# Mutations in a minibinder against a Sordariomyceta ribosomal protein/NADH dehydrogenase domain-containing protein

A binder at this site had to cover nonpolar side chains while accommodating the acidic and basic groups around them, which are costly to withdraw from water. The target was a ribosomal protein/NADH dehydrogenase domain-containing protein from Sordariomyceta, possibly a single domain of it, and the binder was a 65-residue minibinder. All structures and outcomes came from structure prediction rather than measurement, so real binding may differ.

Target sequence: MSGKYAFTKALKEVRFLFCQTGEHSAATRSFVARAYPTMKKNNPQTPILLREAAGTLPKVYARYEFGVEKSQSLEGLSDKQIEDTVTTLVKNGA

Starting binder sequence: QSARERRRRELLSQAHSSAKAMKRLGGSREQSRRDLLSWAAYRFRRHGLEAAFDRVVAIFDRVWQ

In silico complex, binder last:
Amino acid sequence: MSGKYAFTKALKEVRFLFCQTGEHSAATRSFVARAYPTMKKNNPQTPILLREAAGTLPKVYARYEFGVEKSQSLEGLSDKQIEDTVTTLVKNGA
Amino acid sequence: QSARERRRRELLSQAHSSAKAMKRLGGSREQSRRDLLSWAAYRFRRHGLEAAFDRVVAIFDRVWQ
């Protein structure tokens, strides 16, 4: 899996927000647990923040150079749909 | 006042939850510290809260001790 989640150089940080117990975040928790080690291994210099908060709906945020920020809801998405959404943000963002 | 203090508490709360989550998910201490402090440097500066940055350092070190 080398090269998987190779972040665009423009990406300055990515943040995941999810609930540690809520069913709405279950797919996001699964994705993060699976993907986080690989994302850090392949992008050691890019901050990856993981925030767990009670009662929150899952979301991913990307900050790029020049202060550009984007976010996407992960609510209702399957693990595969979450992976596709995150991949688009971290590889194809501004 | 109260809006600024509320924002400060929110950012410190985010720092705390992030430090705990990174530890639980098996991040390395050095990479996790760098990630958290990089985020905090940006966010605290953006909101004029640079004076509180040392509290983020203390939060990380306490959670990861």

The binder's first helix lay against target strand residues Leu50, Arg51 and Glu52, while its second reached from target Lys40 across Leu49 to Arg63. Each variant was made from the baseline, the best design up to that point, and compared with it.

## Lysine in place of Arg34

Binder Arg34, in the second helix, hydrogen-bonded to the backbone of target Pro44. With lysine there, predicted affinity was essentially unchanged, and arginine was retained. The lysine only grazed Pro44, suggesting that the hydrogen bond contributed little.

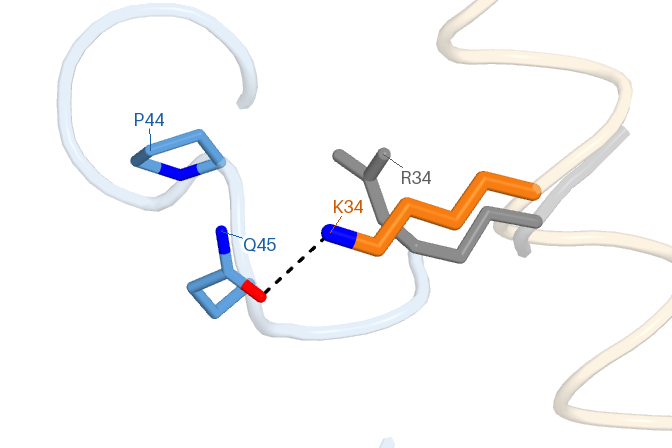
Lysine (orange) in place of binder Arg34 (gray), with target Pro44 and Gln45 in blue. Throughout, dashed lines are the polar contacts of just the one model drawn; only those that persist from model to model count as bonds in the text.

## Aspartate in place of Gln31

Binder Gln31, also in the second helix, rested against target Lys40. Aspartate was predicted to stabilize the complex and entered the baseline. It kept that contact, and its negative charge probably complemented the lysine, although no salt bridge was modelled. Elsewhere, binder Ser17 gained a hydrogen bond to target Arg51, and binder Arg34 came near the like-charged Lys40.

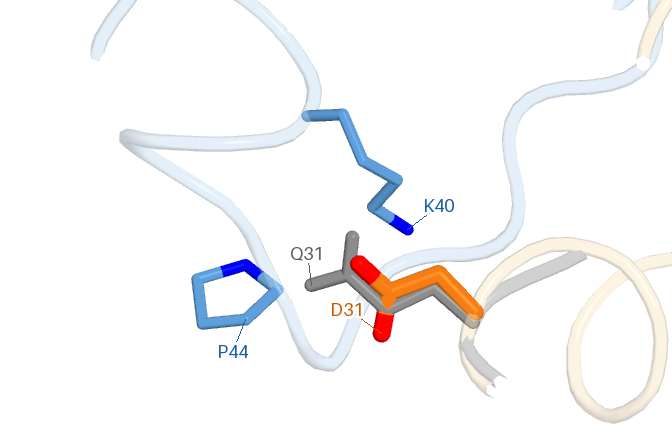
Aspartate in place of binder Gln31, with target Lys40 and Pro44.

## Methionine in place of Arg24

In the first helix, binder Arg24 formed a salt bridge with target Glu52. Methionine was computed to be unfavorable and was discarded. It lay against target Gln20, and binder Ala21 lost its contact with Glu52. A flexible but neutral side chain apparently could not make up for the charge pair.

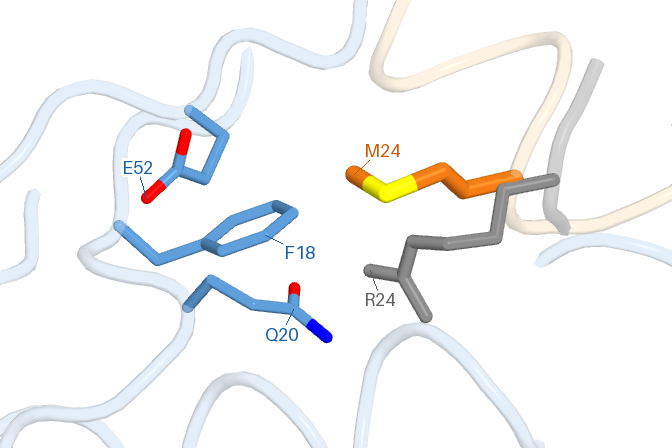
Methionine in place of binder Arg24, with target Phe18, Gln20 and Glu52.

## Glutamate in place of Ser17

Ser17, in the binder's first helix, hydrogen-bonded to target Arg51. Predicted affinity increased with glutamate, and the mutation was carried forward. Glu17 formed a salt bridge with the same arginine, so added reach and a complementary charge were the likely benefits.

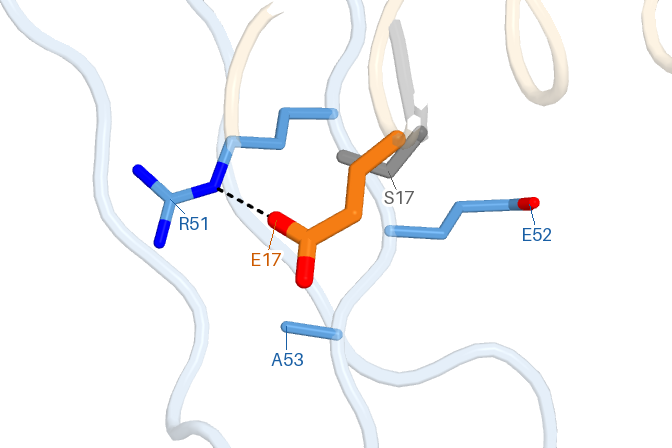
Glutamate in place of binder Ser17, with target Arg51, Glu52 and Ala53.

## Histidine in place of Asp35

From the second helix, binder Asp35 formed a salt bridge with target Lys40, touched Pro47 and hydrogen-bonded to the backbone of Ile48. Histidine was predicted to destabilize the complex severely, and aspartate stayed. The variant could not be placed reliably on the target. A larger, mostly neutral ring probably could not satisfy both the lysine and the backbone as the carboxylate had.

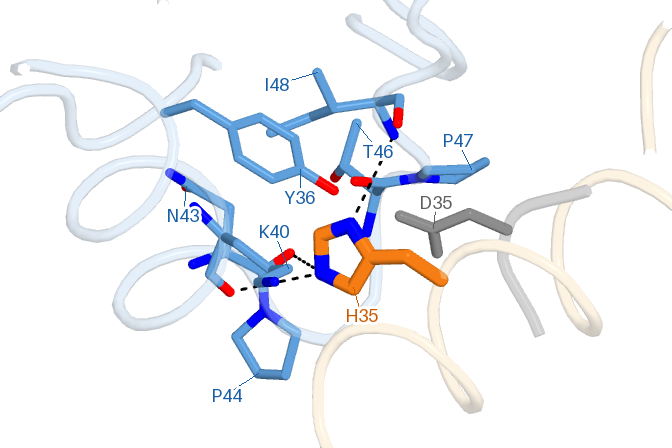
Histidine in place of binder Asp35, with target residues including Lys40, Pro47 and Ile48.

## Tyrosine in place of Arg24

This variant put tyrosine where binder Arg24 paired with target Glu52. The modelled interface deteriorated sharply, and the baseline stood. Tyrosine found no consistent partner on the target. Like methionine it removed the charge, and its rigid ring may have been harder to accommodate.

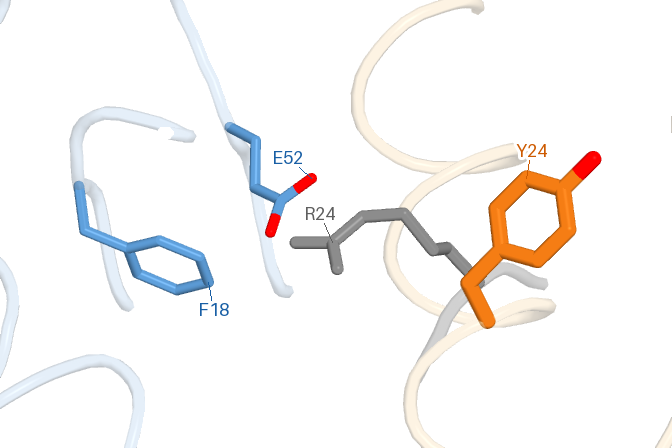
Tyrosine in place of binder Arg24, with target Phe18 and Glu52.

## Glutamate in place of Arg43

Binder Arg43, in the second helix, formed salt bridges with target Glu13 and Glu69 but also sat near target Arg15 and Arg63. Reversing its charge with glutamate was computed to be roughly neutral and was not adopted. Glu43 lost the bridges and lay near the like-charged Glu13. In this mixed patch, attraction and repulsion may have largely cancelled for either charge.

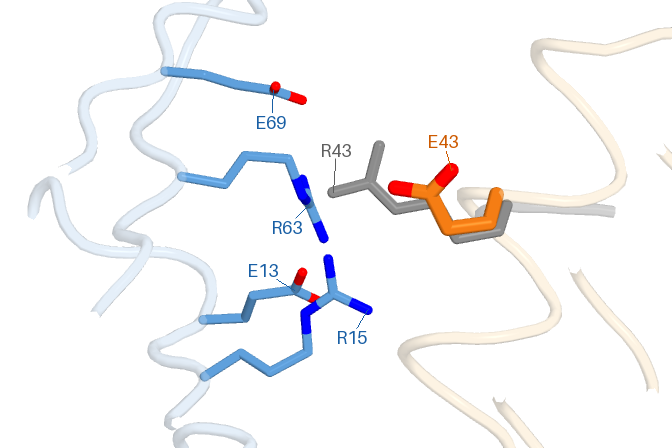
Glutamate in place of binder Arg43, with target Glu13, Arg15, Arg63 and Glu69.

## Asparagine in place of Asp31

Binder Asp31, lying against target Lys40, was exchanged for its neutral counterpart, asparagine. Predicted affinity decreased, so aspartate remained. Asparagine still touched Lys40. Because both glutamine and the similarly sized asparagine fared worse than aspartate, charge explained the preference better than length did.

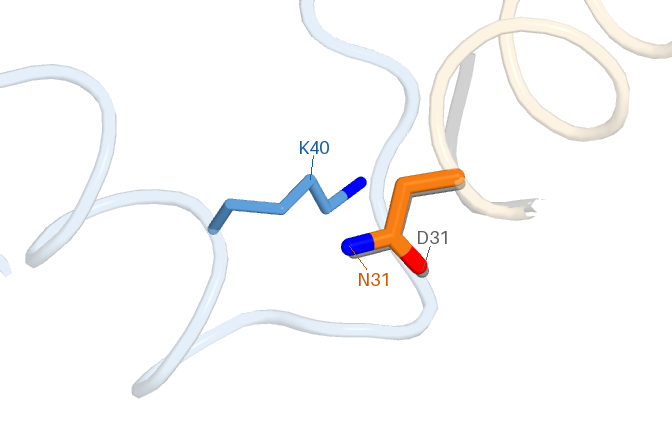
Asparagine in place of binder Asp31, with target Lys40.

## Tyrosine in place of Arg34

Binder Arg34 hydrogen-bonded to the backbone of target Pro44, close to the positive charge of target Lys40. Tyrosine was computed to be strongly unfavorable and was dropped. In an altered pose, it hydrogen-bonded to target Glu13 and leaned on Pro47 and Leu49. Meanwhile, binder Ser18, Ala21 and Met22 lost their respective contacts with the target's Leu50 backbone, Arg51 and Leu49. The ring's new interactions seemed to come at the expense of the first helix.

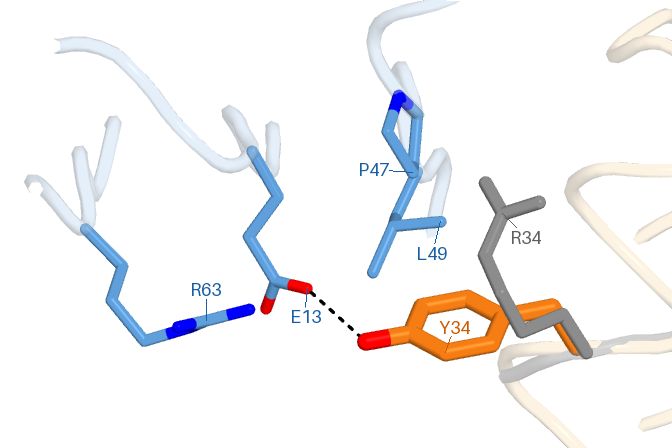
Tyrosine in place of binder Arg34, with the old binder laid onto the new pose beside target Glu13, Pro47, Leu49 and Arg63.

## Lysine in place of Arg24

Here lysine replaced binder Arg24, the salt-bridge partner of target Glu52. Predicted affinity held about level, and the baseline kept arginine. Lysine lay against Glu52 and preserved the bridge. Set beside methionine and tyrosine, this suggested that the position needed a positive charge, which either basic residue could supply.

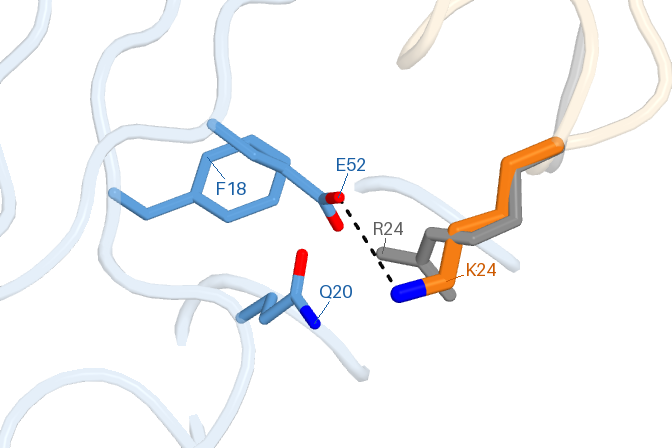
Lysine in place of binder Arg24, with target Phe18, Gln20 and Glu52.

## Tryptophan in place of Tyr42

Tyr42, in the binder's second helix, rested on target Arg63. With tryptophan, the modelled interface neither improved nor deteriorated appreciably, and tyrosine was kept. The larger ring met the same arginine and gained no other partner, which may explain why its extra surface brought no advantage.

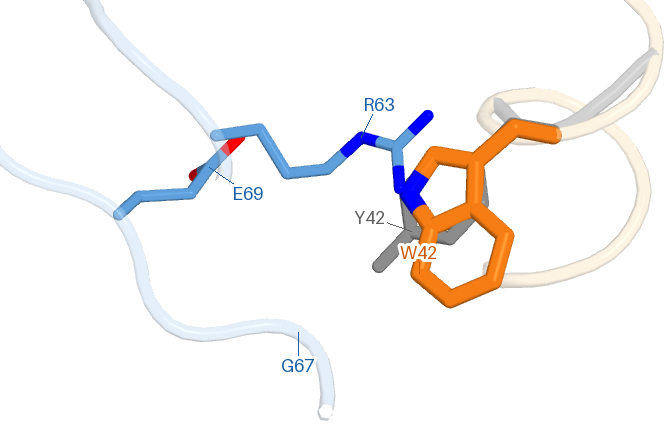
Tryptophan in place of binder Tyr42, with target Arg63, Gly67 and Glu69.

## Phenylalanine in place of Ser18

Binder Ser18, in the first helix, hydrogen-bonded to the backbone of target Leu50. Phenylalanine was predicted to leave the complex about as stable and was not carried forward. Its ring spread over target Arg15, Leu49, Leu50 and Arg51. The added packing may only have offset the lost hydrogen bond and the cost of fitting a bulky group.

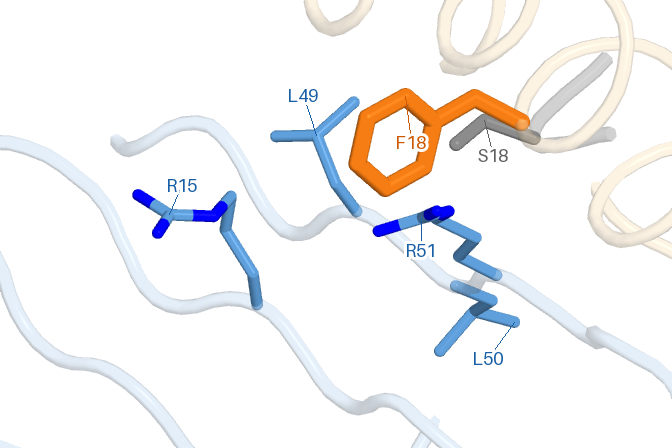
Phenylalanine in place of binder Ser18, with target Arg15, Leu49, Leu50 and Arg51.

## Threonine in place of Ser18

The same binder serine, bonded to the target's Leu50 backbone, was next changed to threonine. This mutation was computed to be favorable and joined the baseline. Thr18 sat against target Leu49 without the backbone hydrogen bond, and binder Met22 gained contact with target Tyr36. The extra methyl group plausibly supplied nonpolar contact without the bulk of phenylalanine.

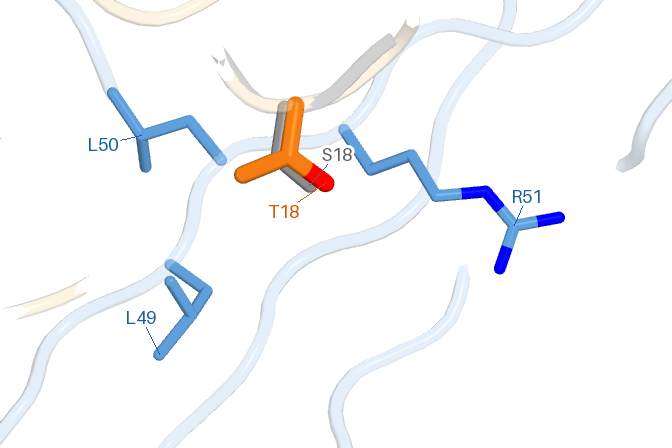
Threonine in place of binder Ser18, with target Leu49, Leu50 and Arg51.

## Glycine in place of Ala21

Ala21, in the binder's first helix, nestled against target Leu50, Arg51 and Glu52. Glycine made little difference to predicted affinity, so alanine stayed. Gly21 only skimmed Leu50 and Glu52, and binder Arg46 lost a salt bridge with target Glu69. However, binder Glu17 and target Glu52 formed a hydrogen bond between their backbones, while binder Thr18 reached target Arg51 and binder Leu25 reached target Val32. These gains may have balanced the losses.

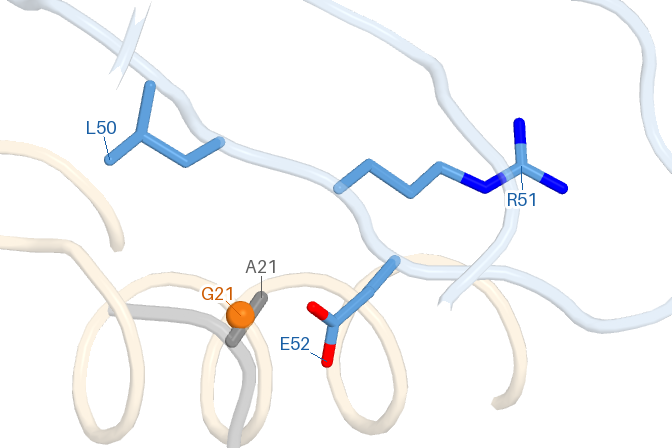
Glycine in place of binder Ala21, with target Leu50, Arg51 and Glu52.

## Tyrosine in place of Asp35

Tyrosine replaced binder Asp35, which engaged target Lys40, Pro47 and the Ile48 backbone. Predicted affinity decreased steeply, and the mutation was rejected. As with histidine, no dependable binding arrangement emerged. Both results pointed to a need for a compact acidic group, although they did not separate size from charge.

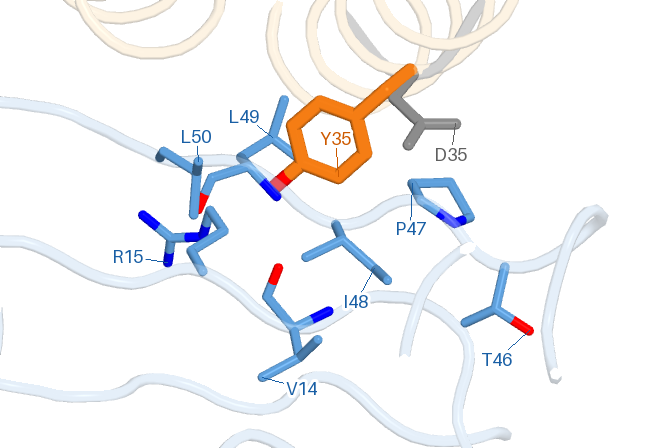
Tyrosine in place of binder Asp35, with the variant laid onto the earlier pose beside target residues including Pro47, Ile48 and Leu49.

## Leucine in place of Tyr42

Leucine replaced the aromatic binder Tyr42, which lay on target Arg63. The mutation was computed to be approximately neutral, leaving the baseline as it was. Leucine still met Arg63, suggesting that a ring was not required. Binder Met22 and Ser38 lost contact with target Tyr36 and Pro47, respectively, and binder Arg43 lost its bridge to target Glu69. The contacts did not explain why these losses cost so little.

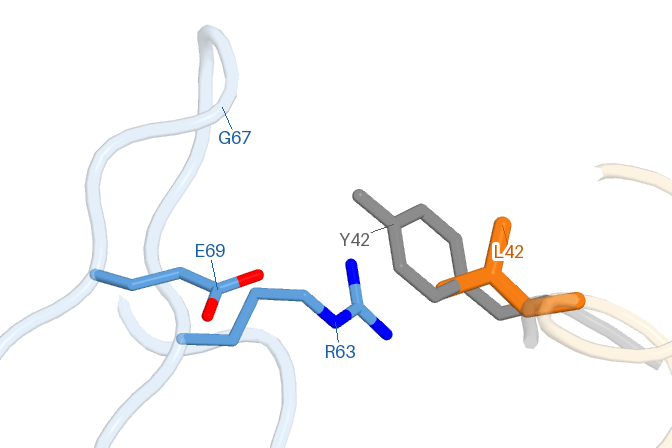
Leucine in place of binder Tyr42, with target Arg63, Gly67 and Glu69.

## The resulting design and the target's preferences

The best design carried glutamate in place of Ser17, threonine in place of Ser18 and aspartate in place of Gln31. Its modelled interface was greatly improved over the starting one and was predicted with confidence.

Final binder sequence: QSARERRRRELLSQAHETAKAMKRLGGSREDSRRDLLSWAAYRFRRHGLEAAFDRVVAIFDRVWQ

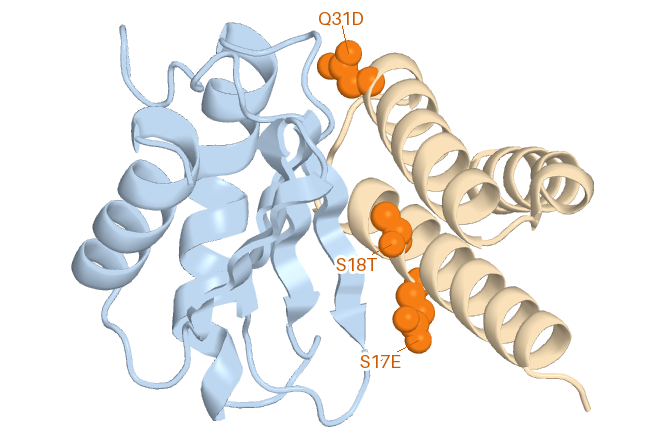
The final complex, with the target in pale blue, the binder in pale orange and side chains that differ from the start as orange spheres.

The predictions favored complementary charges around a nonpolar center. On the binder, this meant aspartates at positions 31 and 35 beside target Lys40, glutamate at 17 opposite target Arg51, and arginine or lysine at 24 opposite target Glu52. In the center, threonine at binder position 18 was preferred to serine or phenylalanine. Binder Met22, Leu25, Leu36 and Trp39 together covered target Leu49 and Leu50, although their contributions were not tested by mutation.

The modelled binder tolerated glycine at 21, lysine at 34, tryptophan or leucine at 42 and glutamate at 43, each without clear gain. The predictions argued against neutral residues at 24 and 31, and most strongly against tyrosine at 24 or 34 and aromatic rings in place of Asp35.